Reshaping a minibinder against restriction endonuclease subunit M

The target, restriction endonuclease subunit M from Gammaproteobacteria: MTDTAQKQTNTKQVKSKKRVADFGEVFTAEREVNAMLGLLPDTIWHNITATFLEPACGNGNFLAEILSRKLNAVLELLSAKKIKKKHQAFNYGFYAIGAVSSIYGIEILADNCIECRERLLKLFIEHYQTHFKDADQNIIKVVNYLLNQNIVNGDALFNAPIVFSEWAFVGEMVYRTDYIYQNMVDDKHYRTEHHLHKKYKSVHYLELNESTQWKI

The starting binder, 69 residues long: MEELTEEEKKQIGAAGALLMLLPFDSDDEELRKRAIEILEKALEVFKGKEEYDREKKFIRRVIKRLKSD

Modelled complex:
Amino acid sequence: MTDTAQKQTNTKQVKSKKRVADFGEVFTAEREVNAMLGLLPDTIWHNITATFLEPACGNGNFLAEILSRKLNAVLELLSAKKIKKKHQAFNYGFYAIGAVSSIYGIEILADNCIECRERLLKLFIEHYQTHFKDADQNIIKVVNYLLNQNIVNGDALFNAPIVFSEWAFVGEMVYRTDYIYQNMVDDKHYRTEHHLHKKYKSVHYLELNESTQWKI
Amino acid sequence: MEELTEEEKKQIGAAGALLMLLPFDSDDEELRKRAIEILEKALEVFKGKEEYDREKKFIRRVIKRLKSD
């Protein structure tokens, strides 16, 4: 009599343990993210604007850790440059915008894509406010704009074109150049004029927002 | 629906992390060599798994791109 009841109970427990393991995956995923990023050359972390594109970014586990490392590298840069205290908040904002501008993601599920953008924005705001009491809302608007542009709802494995914008900073001016992702994957010379999708006139970096009028 | 082992998840994550650099930063020869090695290891994770044929095809395209002059 008891053998059948134990068999059914054991089957139920196995299913329950699997669900608990799935719910705990966020913590396990963080350890896996750190181990996997450790496979990259350490020199990558010294380059705040090194380009990262995750072709299946999910809810942003990898991108969040990358952004955190880049933002901490911004703080180290300010210290190494001996930036005067009264200029640190401005310089943090400028270099942090550069860090965010170099992070890209593709996610096929719209809900995950939205979650990724929101997670990265929250991470930035928390880092900014932890280190500087007077967080500038204009900087936050720029970061939000860049995240919305750079984290794309799409399928990296399809041939349907995905457009990414490269953000090049010269002083306080930003140059935007659009590329088709699939050309970037297939051709190392994708930066040549005949592969460009669009190239825009520059704007001031604080004008990066939803109202920006991009002119060719 | 077949679950991936923890080691297979790590290999796929490593491939994903290195694909991050491809479109924009491929001038570093050491980075390119490391990317190829990790992408080839990710192909081993997908070996014999037909449900990942699209991913394998994409990874092979990326490896070809990294090896080209």

The target site includes a strand running from Phe52 to Pro55, hydrophobic helix residues such as Phe23, Met36, Leu39, Phe62 and Val185, and the loops around them. All structures and effects described here are computed predictions, not measurements. Each variant is built on and compared with the current lead, initially the starting binder.

What does Met20Ile do in the binder's first helix?

Result: It is predicted to be neutral. A branched hydrophobic side chain replaces a flexible one, but neither binder can be placed reliably on the target, so there are no contacts to compare. The starting binder remains the current lead.

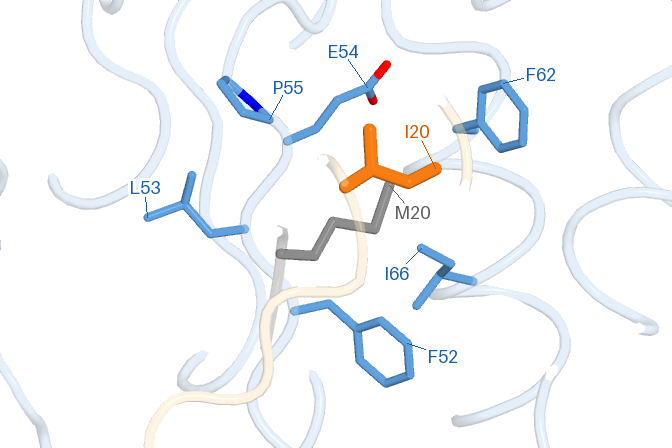
Met20Ile, with the old side chain in gray, the new one in orange, and target residues including Phe52, Glu54 and Phe62 in blue. Throughout, dashed lines are the polar contacts of just the one model drawn; some don't hold up in repeat predictions, and the text doesn't count them.

How do Gly16His, Ala17Leu and Phe24Met fare together?

Result: Predicted binding is greatly improved, and this variant becomes the current lead. The binder now takes a defined position. In its first helix, His16 lies against target Phe23, Glu54 and Phe62 and hydrogen-bonds to Glu54, while Leu17 meets target Met36, Leu39 and Leu40. In the following loop, Met24 rests on target Ala50 and Thr51. Larger side chains at 16 and 17 plausibly fill empty space, though no single mutation can be credited.

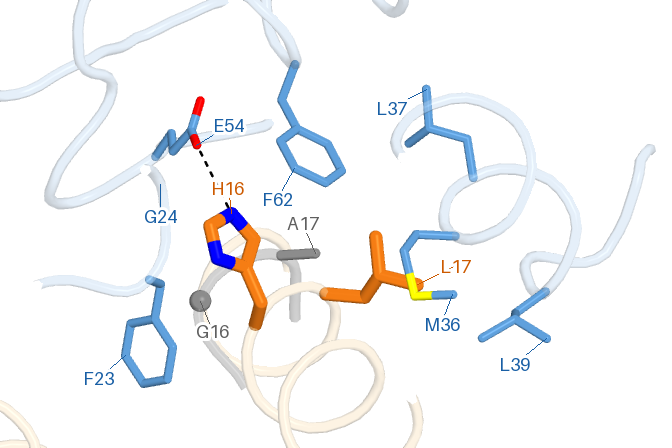
Ala17Leu and Gly16His with target Phe23, Met36, Leu39, Glu54 and Phe62.

What follows from Leu17Ala, Pro23Met and Glu55Lys?

Result: The variant ranks far lower and is dropped. It has no reliable placement. In the current lead, Leu17 covers a hydrophobic patch, loop residue Pro23 touches target Thr51, Leu53 and Met184, and third-helix Glu55 hydrogen-bonds to the backbone of target Asp22. Shortening the leucine, altering the loop or reversing the charge could each contribute.

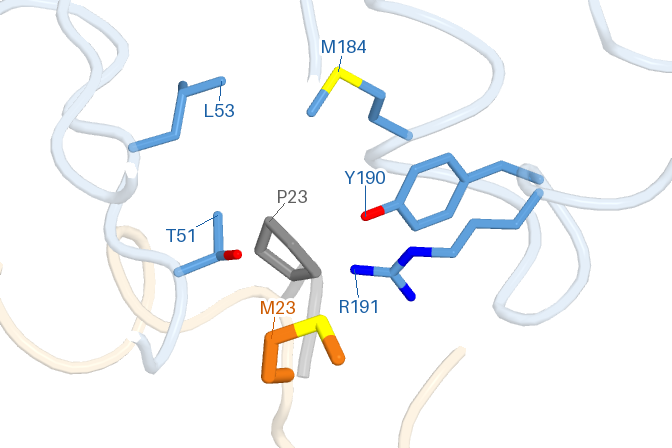
Pro23Met with target Thr51, Leu53 and Met184.

What is the effect of Leu18Met, Leu21Val and Arg34Lys?

Result: The set is predicted to be beneficial and is carried forward. In the first helix, Val21 keeps the leucine's contact with target Phe52 but trades Ile44 for Leu40, which binder Met18 now grazes. Position 34, in the second helix, has no persistent partner before or after. Binder Leu31 gains target Pro41, while other contacts disappear, including a salt bridge from binder Lys9 to target Glu32. A better fit around target Leu40 and Pro41 may outweigh those losses.

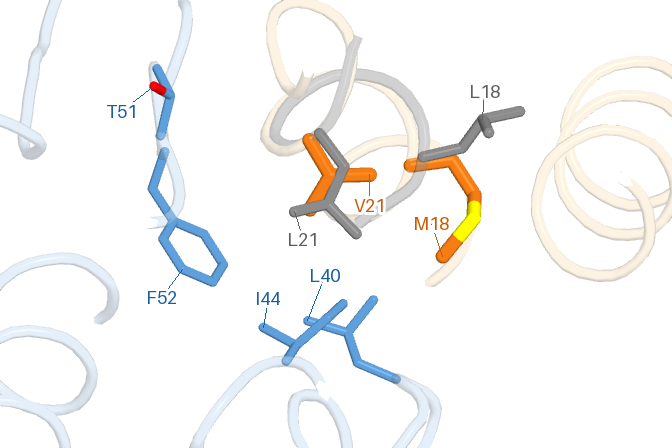
Leu21Val and Leu18Met with target Leu40, Ile44 and Phe52.

How does the binder respond to Met20Arg, Val21Ala and Asp28Ile?

Result: The calculation strongly disfavors them, and the current lead stays. No dependable bound structure emerges. Met20 lies against target Glu54 and Phe62, and although arginine might pair with the glutamate, it probably brings charge into largely nonpolar surroundings. Ala21 offers less surface to target Leu40 and Phe52. Loop residue Asp28 only brushes target Pro41 to begin with.

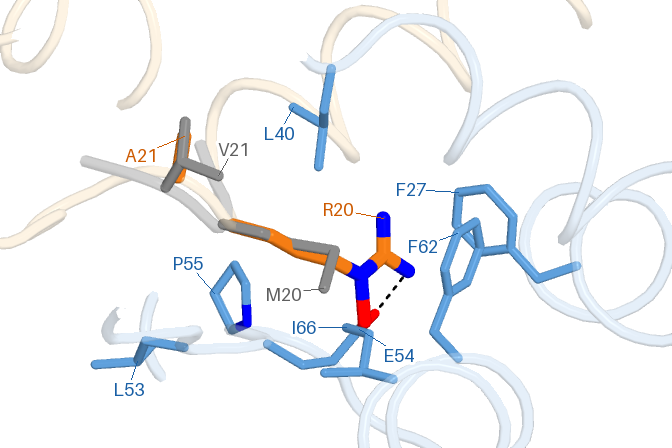
Met20Arg and Val21Ala with target Leu40, Leu53, Glu54 and Phe62.

What does Met20Ile alone do in the current lead?

Result: It is predicted to strengthen binding and is kept. Ile20 preserves the backbone-to-backbone hydrogen bond with target Leu53 and the contacts with Glu54 and Phe62, and adds Phe52. Nearby, binder Leu19 gains target Pro55, and binder Met24 gains target Ala50 and Phe52. The branched shape seems to suit the strand. The same mutation is neutral in the starting binder, suggesting that it helps only once the helix is seated.

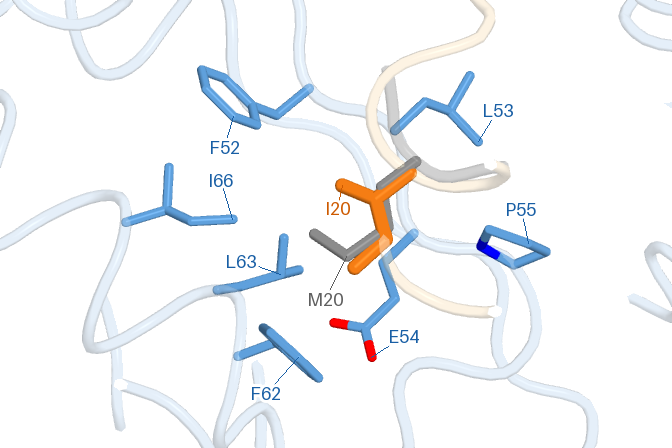
Met20Ile with target Phe52, Leu53, Glu54 and Phe62.

What happens with Gly13Lys, His16Trp and Arg65Trp?

Result: Predicted binding is sharply reduced, so none is kept. The binder's position becomes uncertain. Gly13 sits close to target Val26, Phe27 and Met36, where lysine may not fit. Tryptophan at 16 may be too bulky to reproduce the histidine's hydrogen bond with target Glu54. The third helix also gives up Arg65, which hydrogen-bonds to the backbone of target Met184.

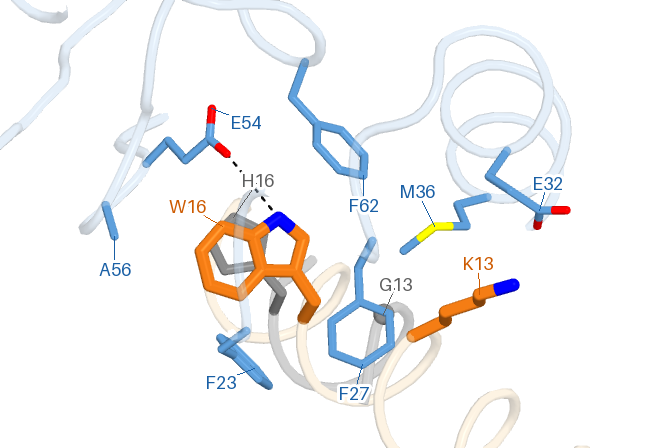
His16Trp and Gly13Lys with target Phe23, Phe27, Met36 and Glu54.

Where does a variant with Leu17Ala, Ile20Ala and Val21Leu rank?

Result: It ranks lower and is set aside. Ala17 touches target Met36 and Phe62 but no longer reaches Leu37, Leu39 or Leu40. Ala20 keeps its backbone hydrogen bond but loses target Phe52. Leu21 adds target Ile44, yet this and gains elsewhere apparently cannot make up for two shortened hydrophobic side chains.

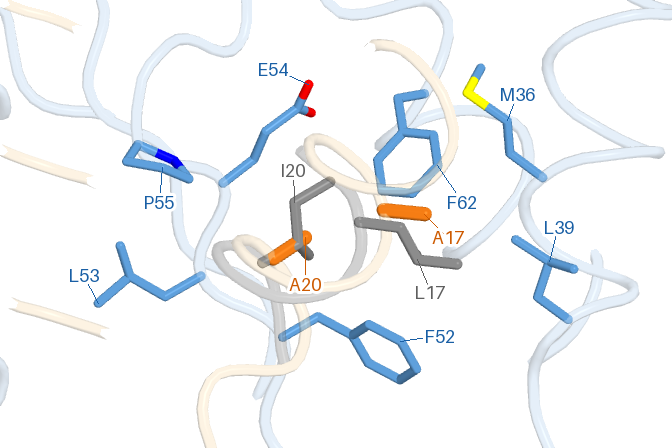
Ile20Ala and Leu17Ala with target Met36, Leu39, Phe52 and Phe62.

What do Gln11Glu, Gly13Ala and Pro23Leu do?

Result: The calculation favors this variant, which becomes the current lead. The methyl group of Ala13 turns glancing contact with target Phe27 and Met36 into packing. Leu23 keeps target Leu53 and Met184 and exchanges Thr51 for Tyr181. Position 11 has no lasting target contact either way, and binder Arg65 gains a hydrogen bond to the backbone of target Val185. Added nonpolar contact at 13, 23 or both is the likely explanation.

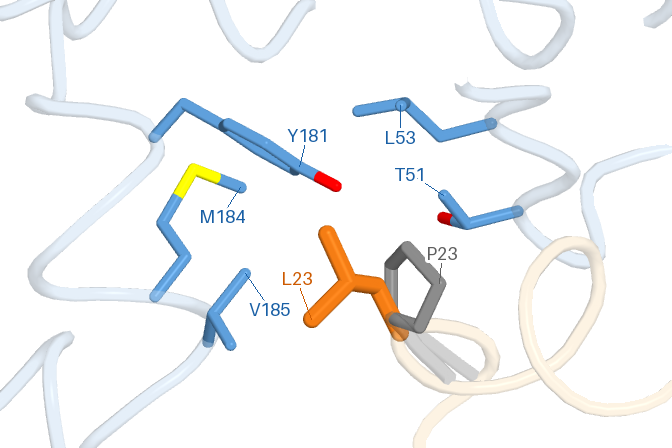
Pro23Leu with target Thr51, Leu53, Tyr181 and Met184.

How do Leu17Glu, Leu19Tyr and Tyr52Phe affect the binder?

Result: They are predicted to be highly deleterious and are discarded. The complex cannot be modelled with confidence. Glu17 would put a carboxylate against target Met36, Leu37, Leu39 and Leu40, probably a costly place to bury charge. Tyr19 may crowd target Phe23 and Pro55, where the leucine rests. Binder Tyr52, in a loop, makes only faint contact with target Val20 and Ala21.

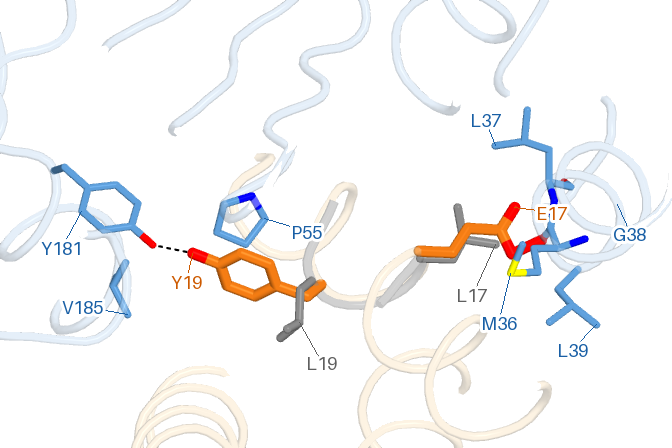
Leu17Glu and Leu19Tyr with target Met36, Leu37, Leu39 and Pro55.

What comes of Ala13Gly, Leu22Val and Asp25Asn?

Result: They are predicted to weaken binding greatly, and the current lead stands. Gly13 only skims target Phe27 and Met36, Val22 loses the leucine's contact with target Val185, and uncharged Asn25 gives up the loop's salt bridge to target Arg191. Each substitution looks conservative, but the losses plausibly add up.

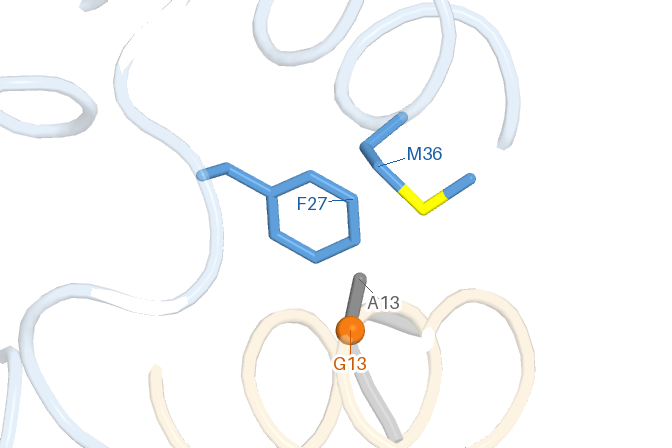
Ala13Gly with target Phe27 and Met36.

What is predicted for Ile20His, Phe46Met and Ile59Leu?

Result: The variant ranks much lower and is not kept. His20 still hydrogen-bonds to the backbone of target Leu53 but loses Glu54 and Phe62. Binder positions 46 and 59, in the second and third helices, both let go of target Phe23. A polar ring may fit poorly at 20, and reduced cover for target Phe23 may add to the cost.

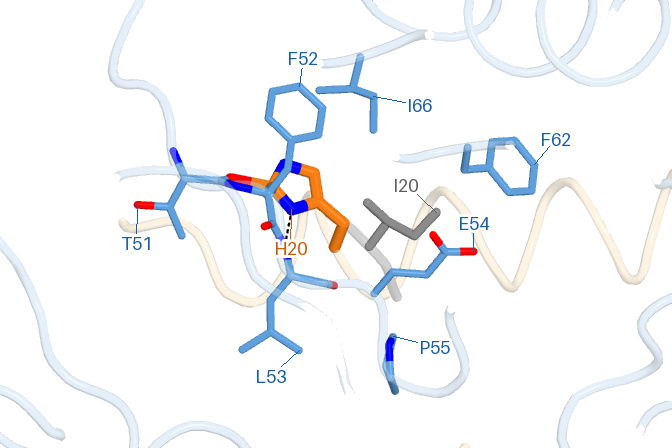
Ile20His with target Phe52, Leu53, Glu54 and Phe62.

How does Ile20His fare alongside Glu51Phe and Phe58Tyr?

Result: Predicted binding is greatly reduced, leaving the current lead in place. His20 again misses target Phe62, and binder Val21 loses target Leu40 and Phe52. In the third helix, Tyr58 hydrogen-bonds to target Tyr181 and gains Pro55 but loses Val185. Loop position 51 has no stable partner in either form. Two poor outcomes cast suspicion on His20, although neither variant isolates it.

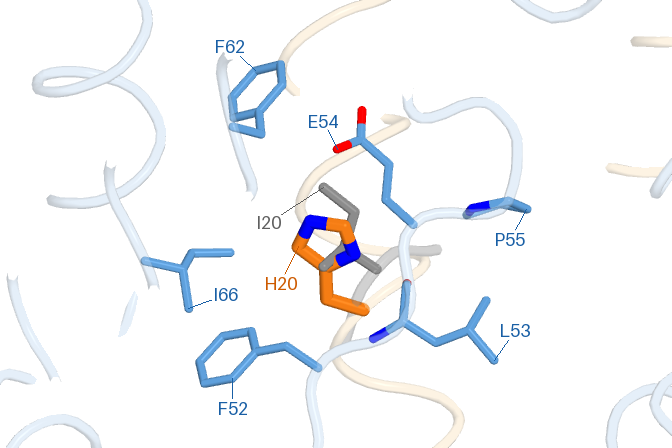
Ile20His with target Phe52, Glu54, Pro55 and Phe62.

What do Ala13Met, Leu19Trp and Lys34Met change?

Result: The set is strongly disfavored by the calculation and is dropped. Despite their size, Met13 loses target Phe27 and Met36, and Trp19 loses target Phe23 and Pro55. Met34 still touches target Leu39 but lacks the hydrogen bond that Lys34 makes to its backbone in the current lead. Binder Ile20 also loses its backbone bond to target Leu53, suggesting that the added bulk displaces the first helix.

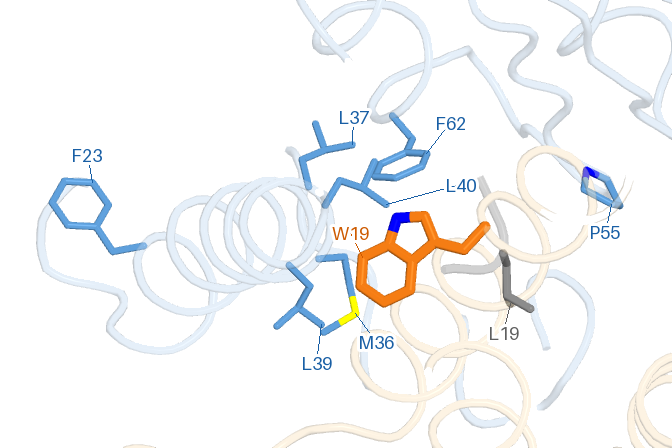
Leu19Trp with target Phe23, Pro55 and Phe62.

What is the outcome of Met18Tyr, Ile20Pro and Leu31Phe?

Result: They are predicted to be strongly deleterious and are not adopted. Tyr18 gains a hydrogen bond to the backbone of target Leu39, and Phe31 keeps target Pro41. Pro20, however, loses target Phe52, Phe62 and the backbone bond to Leu53, while binder His16 loses its bond to target Glu54. Proline lacks an amide hydrogen and may distort this part of the helix.

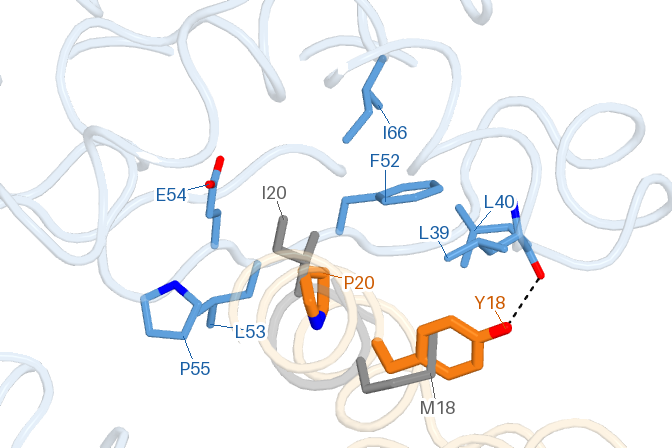
Ile20Pro and Met18Tyr with target Leu39, Phe52, Leu53 and Glu54.

The best design ranks far higher than the start and has a confidently predicted interface. It carries Gln11Glu, Gly13Ala, Gly16His, Ala17Leu, Leu18Met, Met20Ile, Leu21Val, Pro23Leu, Phe24Met and Arg34Lys.

Its sequence: MEELTEEEKKEIAAAHLMLIVLLMDSDDEELRKKAIEILEKALEVFKGKEEYDREKKFIRRVIKRLKSD

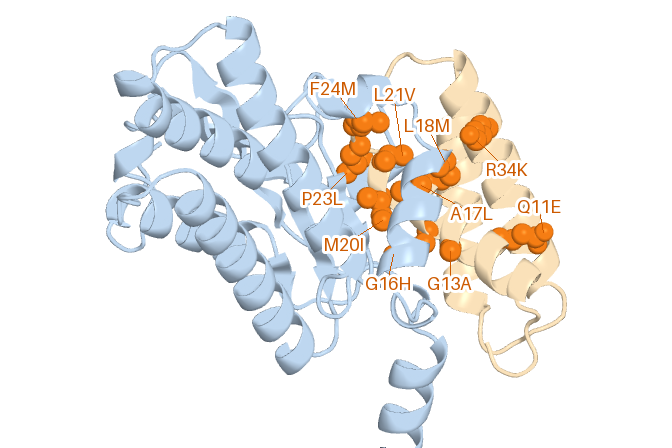
The final complex, with the target in pale blue, the binder in pale orange and side chains that differ from the start as orange spheres.

The predictions favor an interface centered on the binder's first helix: a small alanine at 13, histidine at 16 to hydrogen-bond with target Glu54, leucine at 17 for the patch around target Met36, and isoleucine at 20 against target Phe52 and Phe62, its backbone bonded to Leu53. Medium-sized nonpolar residues at binder positions 19 and 21 to 24 extend this surface. Only Ile20 is tested alone, so the other preferences are inferred from combinations.

Around this core, the favored model sets binder Phe46 and Ile59 against target Phe23, and binder Phe58 against target Leu157, Tyr181 and Val185. Binder Asp25, Arg54 and Arg61 form salt bridges with target Arg191, Asp155 and Asp186, respectively, while binder Lys34 and Arg65 hydrogen-bond to the target backbone. The calculation disfavors variants with bulky replacements at 13, 16 or 19, alanine or charge at 17 or 20, histidine or proline at 20, or several small contacts trimmed at once.